Shaping a nanobody against a GST C-terminal domain-containing protein

An arginine stands out at this site, lying on a helix among aromatic side chains and offering both a charged tip and a long stem to pack against. It belongs to the target, a GST C-terminal domain-containing protein from Paraneoptera. All structures and outcomes here are computed predictions, and real binding may differ.

Target sequence: MFSHVIAPYLVTVYGKHMQSLYPSEPREKAIVDQRLYFDVGTLYARIRAIAFPVLFLGETTVSEDKKKSLEEALDWVDLFLKDGSWVAGSNLTIADTAFYASITGLVATGYDIKKHSPIVSWLERCKKEMKGVEENEEGAKLFGNAVSSKLKPGEL

Starting nanobody sequence: QVQLVESGGGLVQPGGSLRLSCAASGFTLSDYDMGWFRQDPGKEREFVAALFAIDGETAYADSVKGRFTISRDNAKNTLYLQMNNPKPEDTAVYYCARSDSRWFFFFSELVDYWGQGTQVTVSS

Here is the predicted structure of the unmutated complex.
């Protein structure tokens, strides 16, 4: 069902909270599963494609192609949030936990997401309603500071 | 339950080699980001090497690049650190680490499970 990376991460983070975030209804579960695959294969993957060369390979700038690919992924997240809902529908699910981790890490690098109004509103909703936000913010801050310290100022 | 058990530490001469092992149980090692840290007495644990689950890529602290190699054997569920050409400053307790964070766990704050540690001493 999940990739090796997504399943272990979700079990650890989700296990600190309630199992009710993964619906049992088949149609709802299928949407959540699709969103989790989107995070691993598109959203997180494109953030990693930017961050890994900066963190480990000495790069200090980010190509325009990588920025465009990331913006495309964020546009798709905007669509998932169309009616001011959660990323997989009308209820908070483990998909929101996964997207929150990905997007807060990105924001901590200094990346400007202000034009993605649905994401900005959704981030505030997550802060109010999700468990584990404080632990996530610690990791996101460590990651974001490490990336931004190696980039030219204002690069993201 | 998750366990990480290091072995292979000991005394090594400068310019020699040593291989550390970390036997993992309670989880599939290849599903997680795994790493090695080390610690001098009275200091914080410092990052040595990581092996990332998503793509099998590796990363190293600058002080060990070109000398140490992280690897795994999935059939044995075991992580390795091959230490070639060790220097006296590599003397430390070495820890196997697993992370529950997606943020490239070269930060000790993001480690969710540690091994017990194994002493490596490089003679001066």
């Amino acid at each position: 069902m999940f990739s090796h990376v997504i399943a272990p991460y979700l079990v650890t983070v989700y296990g600190k909270h309630m199992q009710s975030l993964y619906p049992s209804e088949p149609r709802e579960k299928a949407i959540v599963d699709q969103r989790l695959y989107f995070d691993v294969g598109t959203l997180y993957a494109r953030i990693r494609a930017i961050a890994f060369p900066v963190l480990f390979l000495g790069e200090t700038t980010v190509s325009e192609d990588k920025k465009k690919s990331l913006e495309e992924a964020l546009d798709w997240v905007d669509l998932f949030l169309k009616d001011g809902s959660w990323v997989a529908g009308s209820n908070l699910t483990i998909a929101d936990t996964a997207f929150y981790a990905s997007i807060t890490g990105l924001v901590a690098t200094g990346y400007d997401i202000k034009k993605h109004s649905p994401i900005v509103s959704w981030l505030e909703r997550c802060k109010k309603e999700m468990k584990g936000v404080e632990e996530n913010e610690e990791g996101a801050k460590l990651f974001g500071n490490a990336v931004s310290s190696k980039l030219k100022p204002g690069e993201l | 339950q998750v366990q990480l058990v290091e072995s292979g530490g000991g005394l090594v001469q400068p310019g020699g080699s040593l291989r550390l092992s970390c036997a993992a149980s309670g989880f599939t090692l290849s599903d997680y980001d795994m790493g090695w840290f080390r610690q001098d007495p009275g200091k914080e644990r410092e990052f040595v090497a990581a092996l990332f689950a998503i793509d099998g890529e590796t990363a190293y602290a600058d002080s060990v690049k070109g000398r140490f190699t992280i690897s795994r054997d999935n059939a044995k569920n075991t992580l390795y650190l091959q230490m070639n050409n060790p220097k006296p400053e590599d003397t430390a307790v070495y820890y196997c680490a697993r992370s529950d964070s997606r943020w490239f766990f070269f930060f000790s704050e993001l480690v969710d499970y540690w091994g017990q540690g194994t002493q490596v001493t490089v003679s001066s």

Numbering runs sequentially along each chain and follows no antibody scheme. The arginine is target Arg48, which forms a salt bridge with Asp55 in the binder's CDR2 loop. CDR1 rests against target His4 and Pro8. CDR3 pairs its Arg102 with target Asp39 and spreads aromatic residues over a largely nonpolar surface that includes target Phe56, Leu142 and Phe143.

The first mutant is Arg102Met + Phe107Trp, and with it the binder appears to fall far short of the starting design. Before the edits, Arg102 bridges to target Asp39 and hydrogen-bonds to target Ser102, while Phe107 lies against target Leu142 and Ala146. Afterward, no reliable pose emerges. Methionine cannot form the salt bridge and tryptophan may be too bulky, but either edit could be responsible.

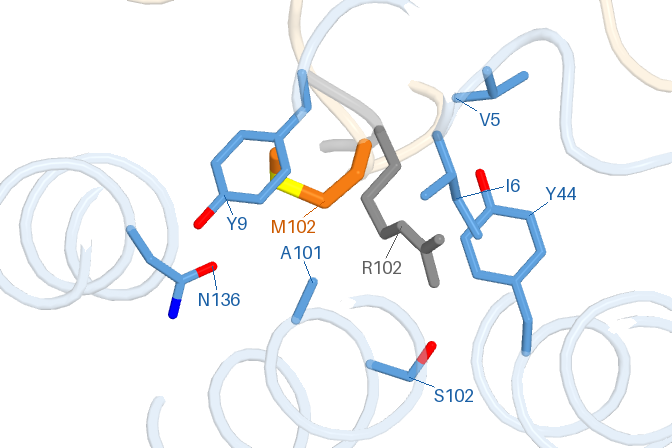
Arg102Met near target Tyr9, Tyr44 and Ser102, with the old side chain in gray, the new one in orange and target residues in blue. Throughout, dashed lines are the polar contacts of just the one model drawn; some don't hold up in repeat predictions, and the text doesn't count them.

Applied to the starting binder, Leu110Asn is predicted to be about neutral for binding. This CDR3 leucine packs against target Leu142, whereas asparagine only grazes it. That nonpolar contact therefore seems to contribute little at this stage. With nothing gained, leucine stays.

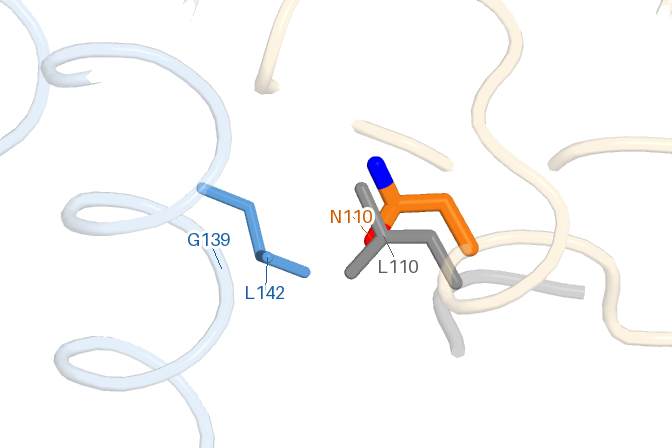
Leu110Asn beside target Gly139 and Leu142.

With Asp31Ala + Phe107Ile, the modelled complex seems more loosely bound. In CDR1, Asp31 leans on target His4, and alanine finds no lasting partner. In CDR3, isoleucine only brushes target Leu142, Phe143 and Ala146. A smaller, branched side chain probably covers this helix face less well than a flat ring, although the loss at position 31 may also count.

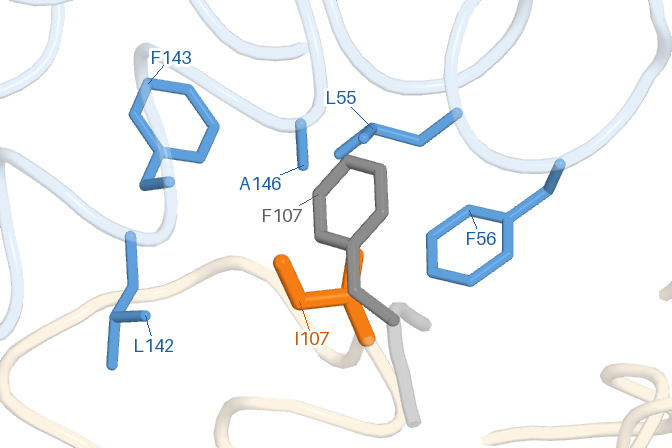
Phe107Ile near target Leu142, Phe143 and Ala146, with the old binder laid onto the new pose.

Trp103Leu, within CDR3, is predicted to disfavor binding. The tryptophan spans target Ala101, Ser102 and Gly105 on one helix and Gly139, Ala140 and Phe143 on another. Leucine keeps only Gly139, and binder Glu109 also loses its packing on target Leu142. The small target residues here likely leave a hollow that an indole ring fills and leucine cannot.

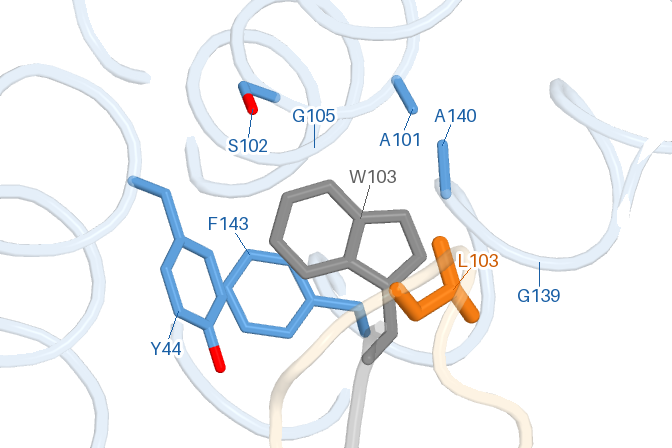
Trp103Leu among target Ala101, Gly105, Gly139 and Phe143.

Predicted binding after Thr58Glu + Glu109Lys is stronger. Position 58, in CDR2, skims target Phe52 both before and after. Position 109, in CDR3, trades packing on target Leu142 for a light touch on target Glu138, and binder Phe52 gains contact with target Arg48. Putting a positive charge in place of a negative one near Glu138 plausibly helps, but neither edit is tested alone. Both are carried forward in the best design so far.

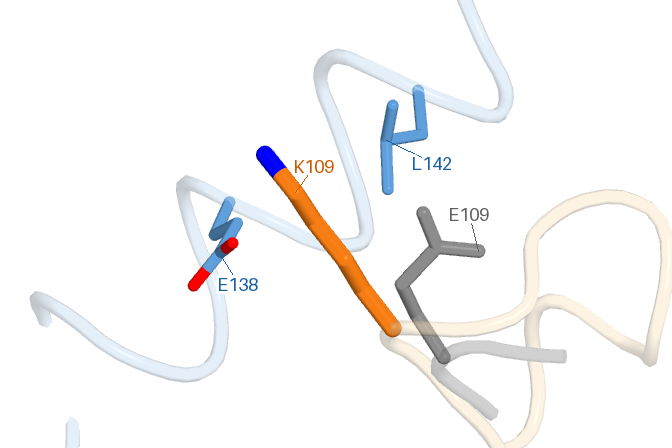
Glu109Lys beside target Glu138 and Leu142.

With Tyr32Phe + Phe104Tyr in place, the modelled binder appears to underperform the best design so far by a wide margin. One hydroxyl leaves CDR1 and another enters CDR3. Beforehand, Tyr32 just reaches target Thr12 and Phe104 lies against target Arg48; afterward, the binder cannot be placed with confidence. Burying a hydroxyl without a partner can be costly, but these modest contacts do not explain so large a drop.

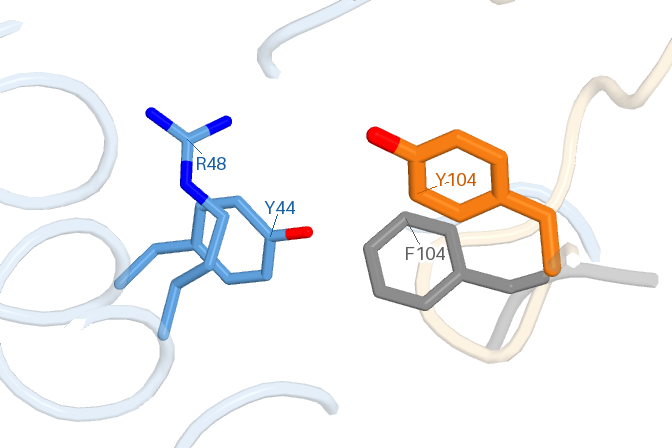
Phe104Tyr near target Tyr44 and Arg48.

Tyr32Arg + Phe52Glu is predicted to be highly detrimental to binding. Position 32 exchanges a faint contact with target Thr12 for one with target His4. In CDR2, the binder's Phe52 packs against target Arg48, Phe52 and Phe56. Glutamate forms a salt bridge with Arg48 but gives up both aromatic partners. Elsewhere, binder Glu57 meets target Arg48 and binder Trp103 loses target Ala101. A new charge pair may be poor compensation for ring packing, though Arg32 could share the blame.

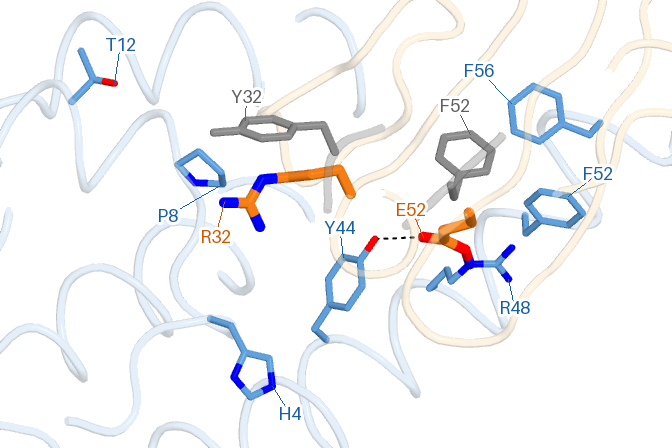
Phe52Glu and Tyr32Arg with target His4, Thr12, Arg48, Phe52 and Phe56.

With Ser101Arg, the computed complex seems more tightly bound. This CDR3 serine has no consistent contact with the target, while arginine reaches far enough to brush target Thr12, Glu135 and Gly139. Binder Leu110 also settles against Gly139. The arginine's contacts are light, so the benefit may come from bringing a positive charge near the acidic Glu135. The edit joins the best design so far.

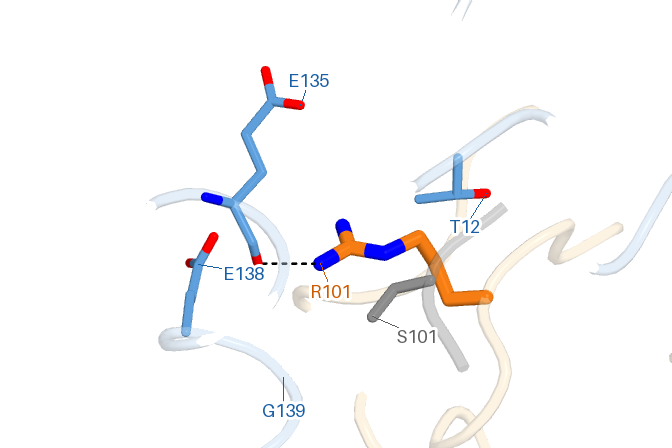
Ser101Arg near target Thr12, Glu135, Glu138 and Gly139.

Ala59Met + Asp100Gln, in CDR2 and CDR3, strongly disfavors binding in the prediction. Ala59 fits against target Phe52 and Phe56, and methionine keeps only the former. Gln100 packs on target Tyr9 and Thr12 and hydrogen-bonds to Thr12, where aspartate made only glancing contact, and binder Arg101 gains a salt bridge to target Glu138. However, binder Phe52 loses target Phe56, and binder Ile54 leaves target Tyr44 and Arg48 for Val5. The disturbed CDR2 packing apparently outweighs the new polar bonds.

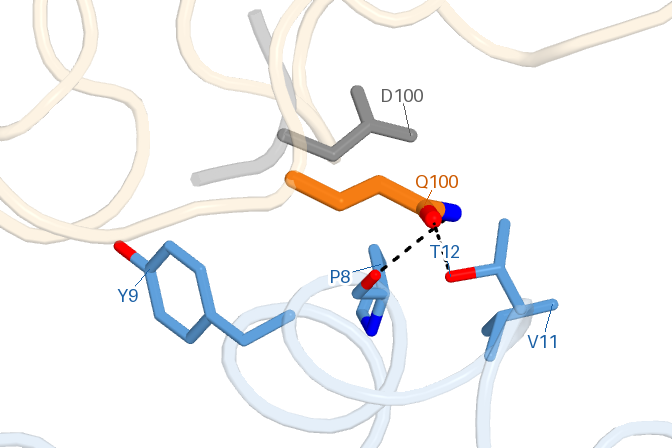
Asp100Gln beside target Pro8, Tyr9, Val11 and Thr12.

Binding after Asp31Tyr + Asp100Glu is expected to be stronger. Tyr31 rests on target Ala7, replacing the aspartate's contact with target His4. Position 100 still touches lightly, but now reaches target Val11, Thr12, Gly15 and Lys16, the last of which may suit its negative charge. Binder Tyr32 and Ala53 gain packing on target Val11 and Pro8 respectively, and binder Arg102 adds a hydrogen bond to target Thr12. The pair seems to seat the binder more closely on this helix, and both edits are kept.

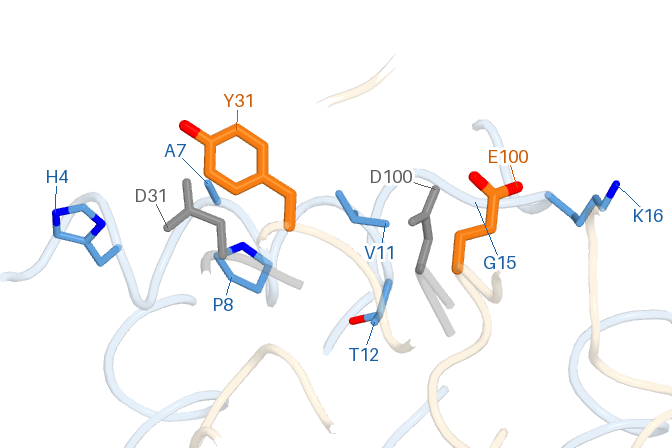
Asp31Tyr and Asp100Glu with target His4, Ala7, Val11, Thr12 and Lys16.

With Tyr32Ser + Arg102Val in place, the binder is predicted to trail far behind the best design so far. Tyr32 had covered target Val11. Arg102 had made its salt bridge to target Asp39, hydrogen bonds to target Thr12, Ser102 and the Ala98 backbone, and packing against target Tyr44. The mutant has no dependable pose. A short, nonpolar valine cannot reproduce that network, which is a likely cause, although the tyrosine ring disappears at the same time.

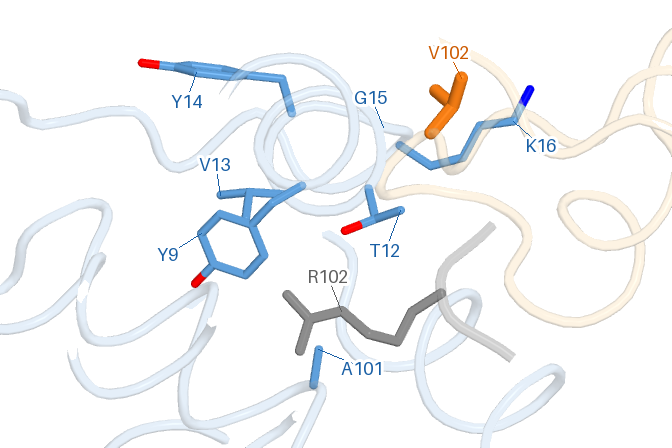
Arg102Val laid onto the earlier design's pose, near target Tyr9, Thr12 and Ala101.

Applied to this binder, Ala59Met + Phe106Tyr is predicted to be very harmful to binding. Methionine again loses target Phe56. In CDR3, Phe106 sits on target Leu55 and Phe56, and tyrosine adds target Arg48, Phe52 and Phe143 as the pose shifts. Binder Phe47 and Asp62 find new contacts, but Tyr31 and Tyr32 lose their packing on the target's first helix, and the Phe52 rings of the two chains part. One residue can thus gain neighbors while the interface as a whole suffers.

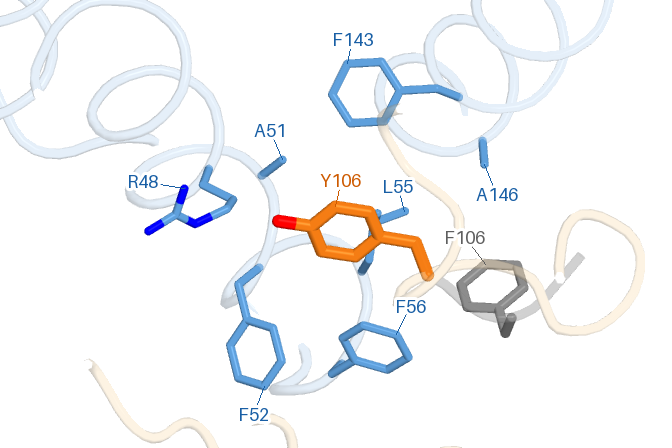
Phe106Tyr among target Arg48, Phe52, Leu55, Phe56 and Phe143.

With Asp55Trp + Phe107Trp, the modelled complex seems far more loosely bound. The edits remove the acid that pairs with target Arg48 and enlarge the ring lying on target Leu142, Phe143 and Ala146. No trustworthy pose remains to show what the tryptophans do. Loss of the salt bridge and crowding at position 107 are both plausible causes.

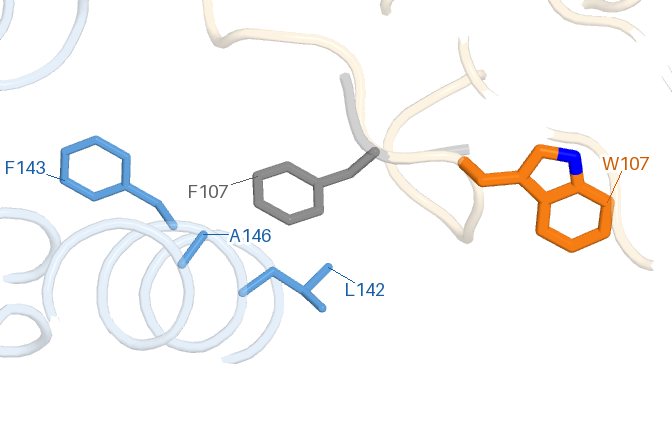
Phe107Trp laid onto the earlier design's pose, beside target Leu142, Phe143 and Ala146.

Lys109Gln, within CDR3, has a roughly neutral influence on predicted binding. In the best design so far, the lysine now packs against target Leu142, and glutamine does the same. Both offer a flexible stem with a polar end, so a positive charge seems unnecessary here. Lysine is retained.

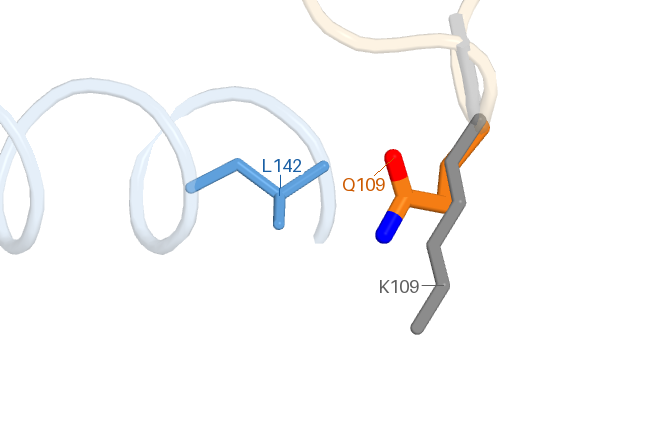
Lys109Gln beside target Leu142.

Computed binding after Ile54Pro + Phe106Leu is much weaker. In CDR2, Ile54 contacts target Val40, Tyr44 and Arg48, whereas proline reaches only Val40 and may also constrain the loop. Leu106 keeps the phenylalanine's partners, target Leu55 and Phe56. Elsewhere, both CDR1 tyrosines lose their packing and binder Phe52 separates from target Phe56. This mutant alone cannot tell the two edits apart.

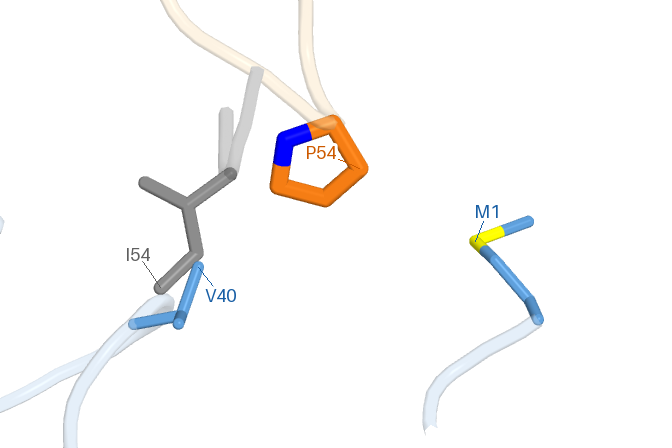
Ile54Pro near target Met1 and Val40, with the old binder laid onto the new pose.

With only Phe106Leu in place, the modelled binder appears to do far worse than the best design so far. Leucine still meets target Leu55 and Phe56, yet binder Tyr31, Phe52 and Ala53 lose target Ala7, Phe56 and Pro8 respectively. This edit is therefore enough for a large loss without the proline. The flat ring probably helps set the angle at which the whole binder sits, which hydrophobicity alone does not preserve.

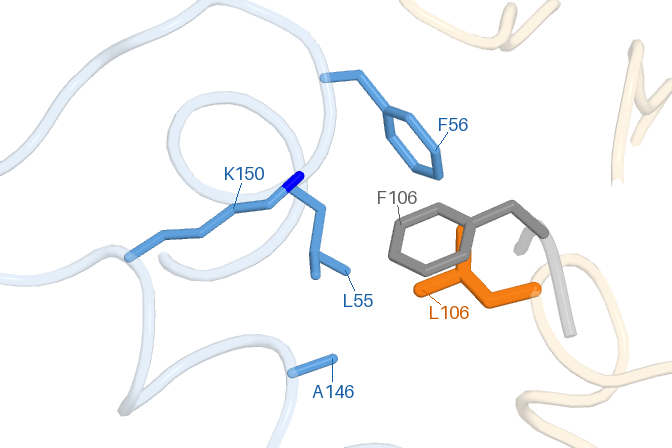
Phe106Leu near target Leu55, Phe56 and Ala146.

Phe107Gly is predicted to be severely detrimental to binding. The ring that covered target Leu142, Phe143 and Ala146 is gone, and the binder's placement becomes uncertain. Glycine likely leaves this patch bare while making CDR3 more flexible. The result isolates position 107 and agrees with the losses in the double mutants carrying isoleucine or tryptophan there.

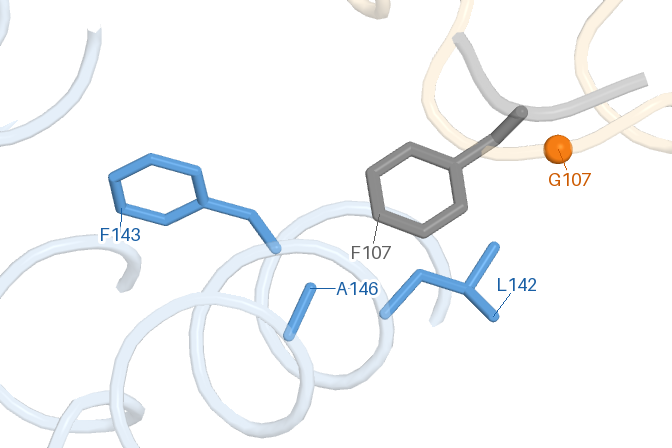
Phe107Gly laid onto the earlier design's pose, beside target Leu142, Phe143 and Ala146.

With Lys109Leu, the predicted complex seems much more loosely bound. Lysine lies against target Leu142, but leucine turns up on target Phe52, Leu55 and Phe56, with the binder in a different pose. Another greasy side chain on an already hydrophobic loop may encourage a competing, poorer arrangement. Since glutamine is tolerated, a polar end seems to be what matters here.

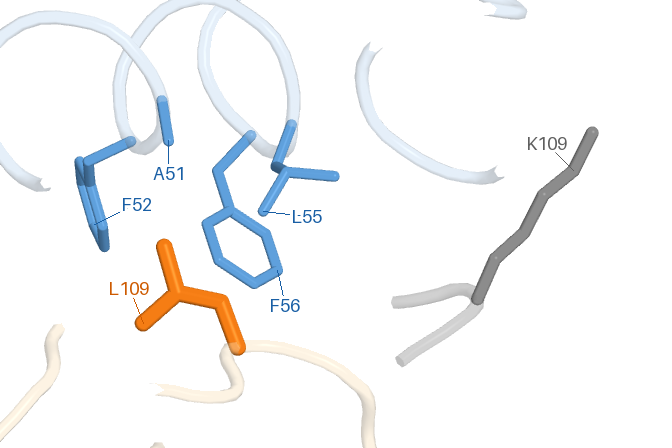
Lys109Leu near target Phe52, Leu55 and Phe56, with the old binder laid onto the new pose.

The best design overall carries Asp31Tyr + Thr58Glu + Asp100Glu + Ser101Arg + Glu109Lys. It is predicted to bind far better than the starting nanobody, and its interface is modelled with confidence.

Final sequence: QVQLVESGGGLVQPGGSLRLSCAASGFTLSYYDMGWFRQDPGKEREFVAALFAIDGEEAYADSVKGRFTISRDNAKNTLYLQMNNPKPEDTAVYYCARSERRWFFFFSKLVDYWGQGTQVTVSS

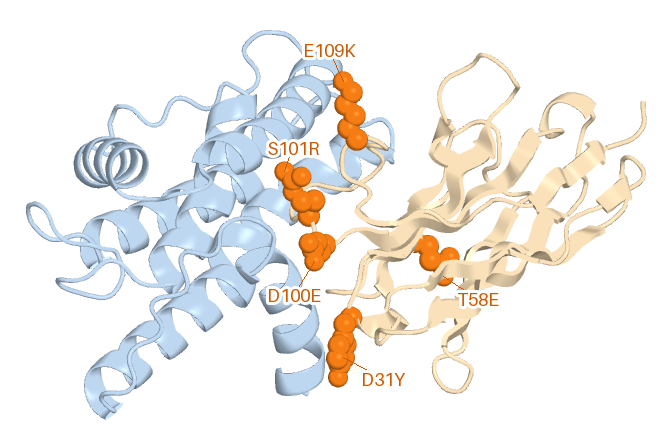
The whole final complex, with the target in pale blue, the binder in pale orange and the side chains that differ from the start as orange spheres.

For this target, the predictions favor an aromatic CDR3 core: Trp103 between the helices bearing target Gly105 and Gly139, Phe106 on target Leu55 and Phe56, and Phe107 on target Leu142, Phe143 and Ala146. A single edit supports each of these. They also favor keeping binder Arg102 paired with target Asp39, binder Asp55 paired with target Arg48, and the nonpolar CDR2 residues Phe52, Ile54 and Ala59 along the helix that bears Arg48, although this evidence comes from paired edits.

The predicted gains lie around that core. They come with arginine at binder position 101 near target Glu135, tyrosine at 31 together with glutamate at 100 along the target's first helix, and glutamate at 58 together with lysine at 109, where glutamine serves about as well. The changes to avoid are shrinking the core rings and placing leucine at 109, and, less certainly, enlarging positions 59 or 107, adding hydroxyls at 104 or 106, and trading aromatic packing for an extra salt bridge.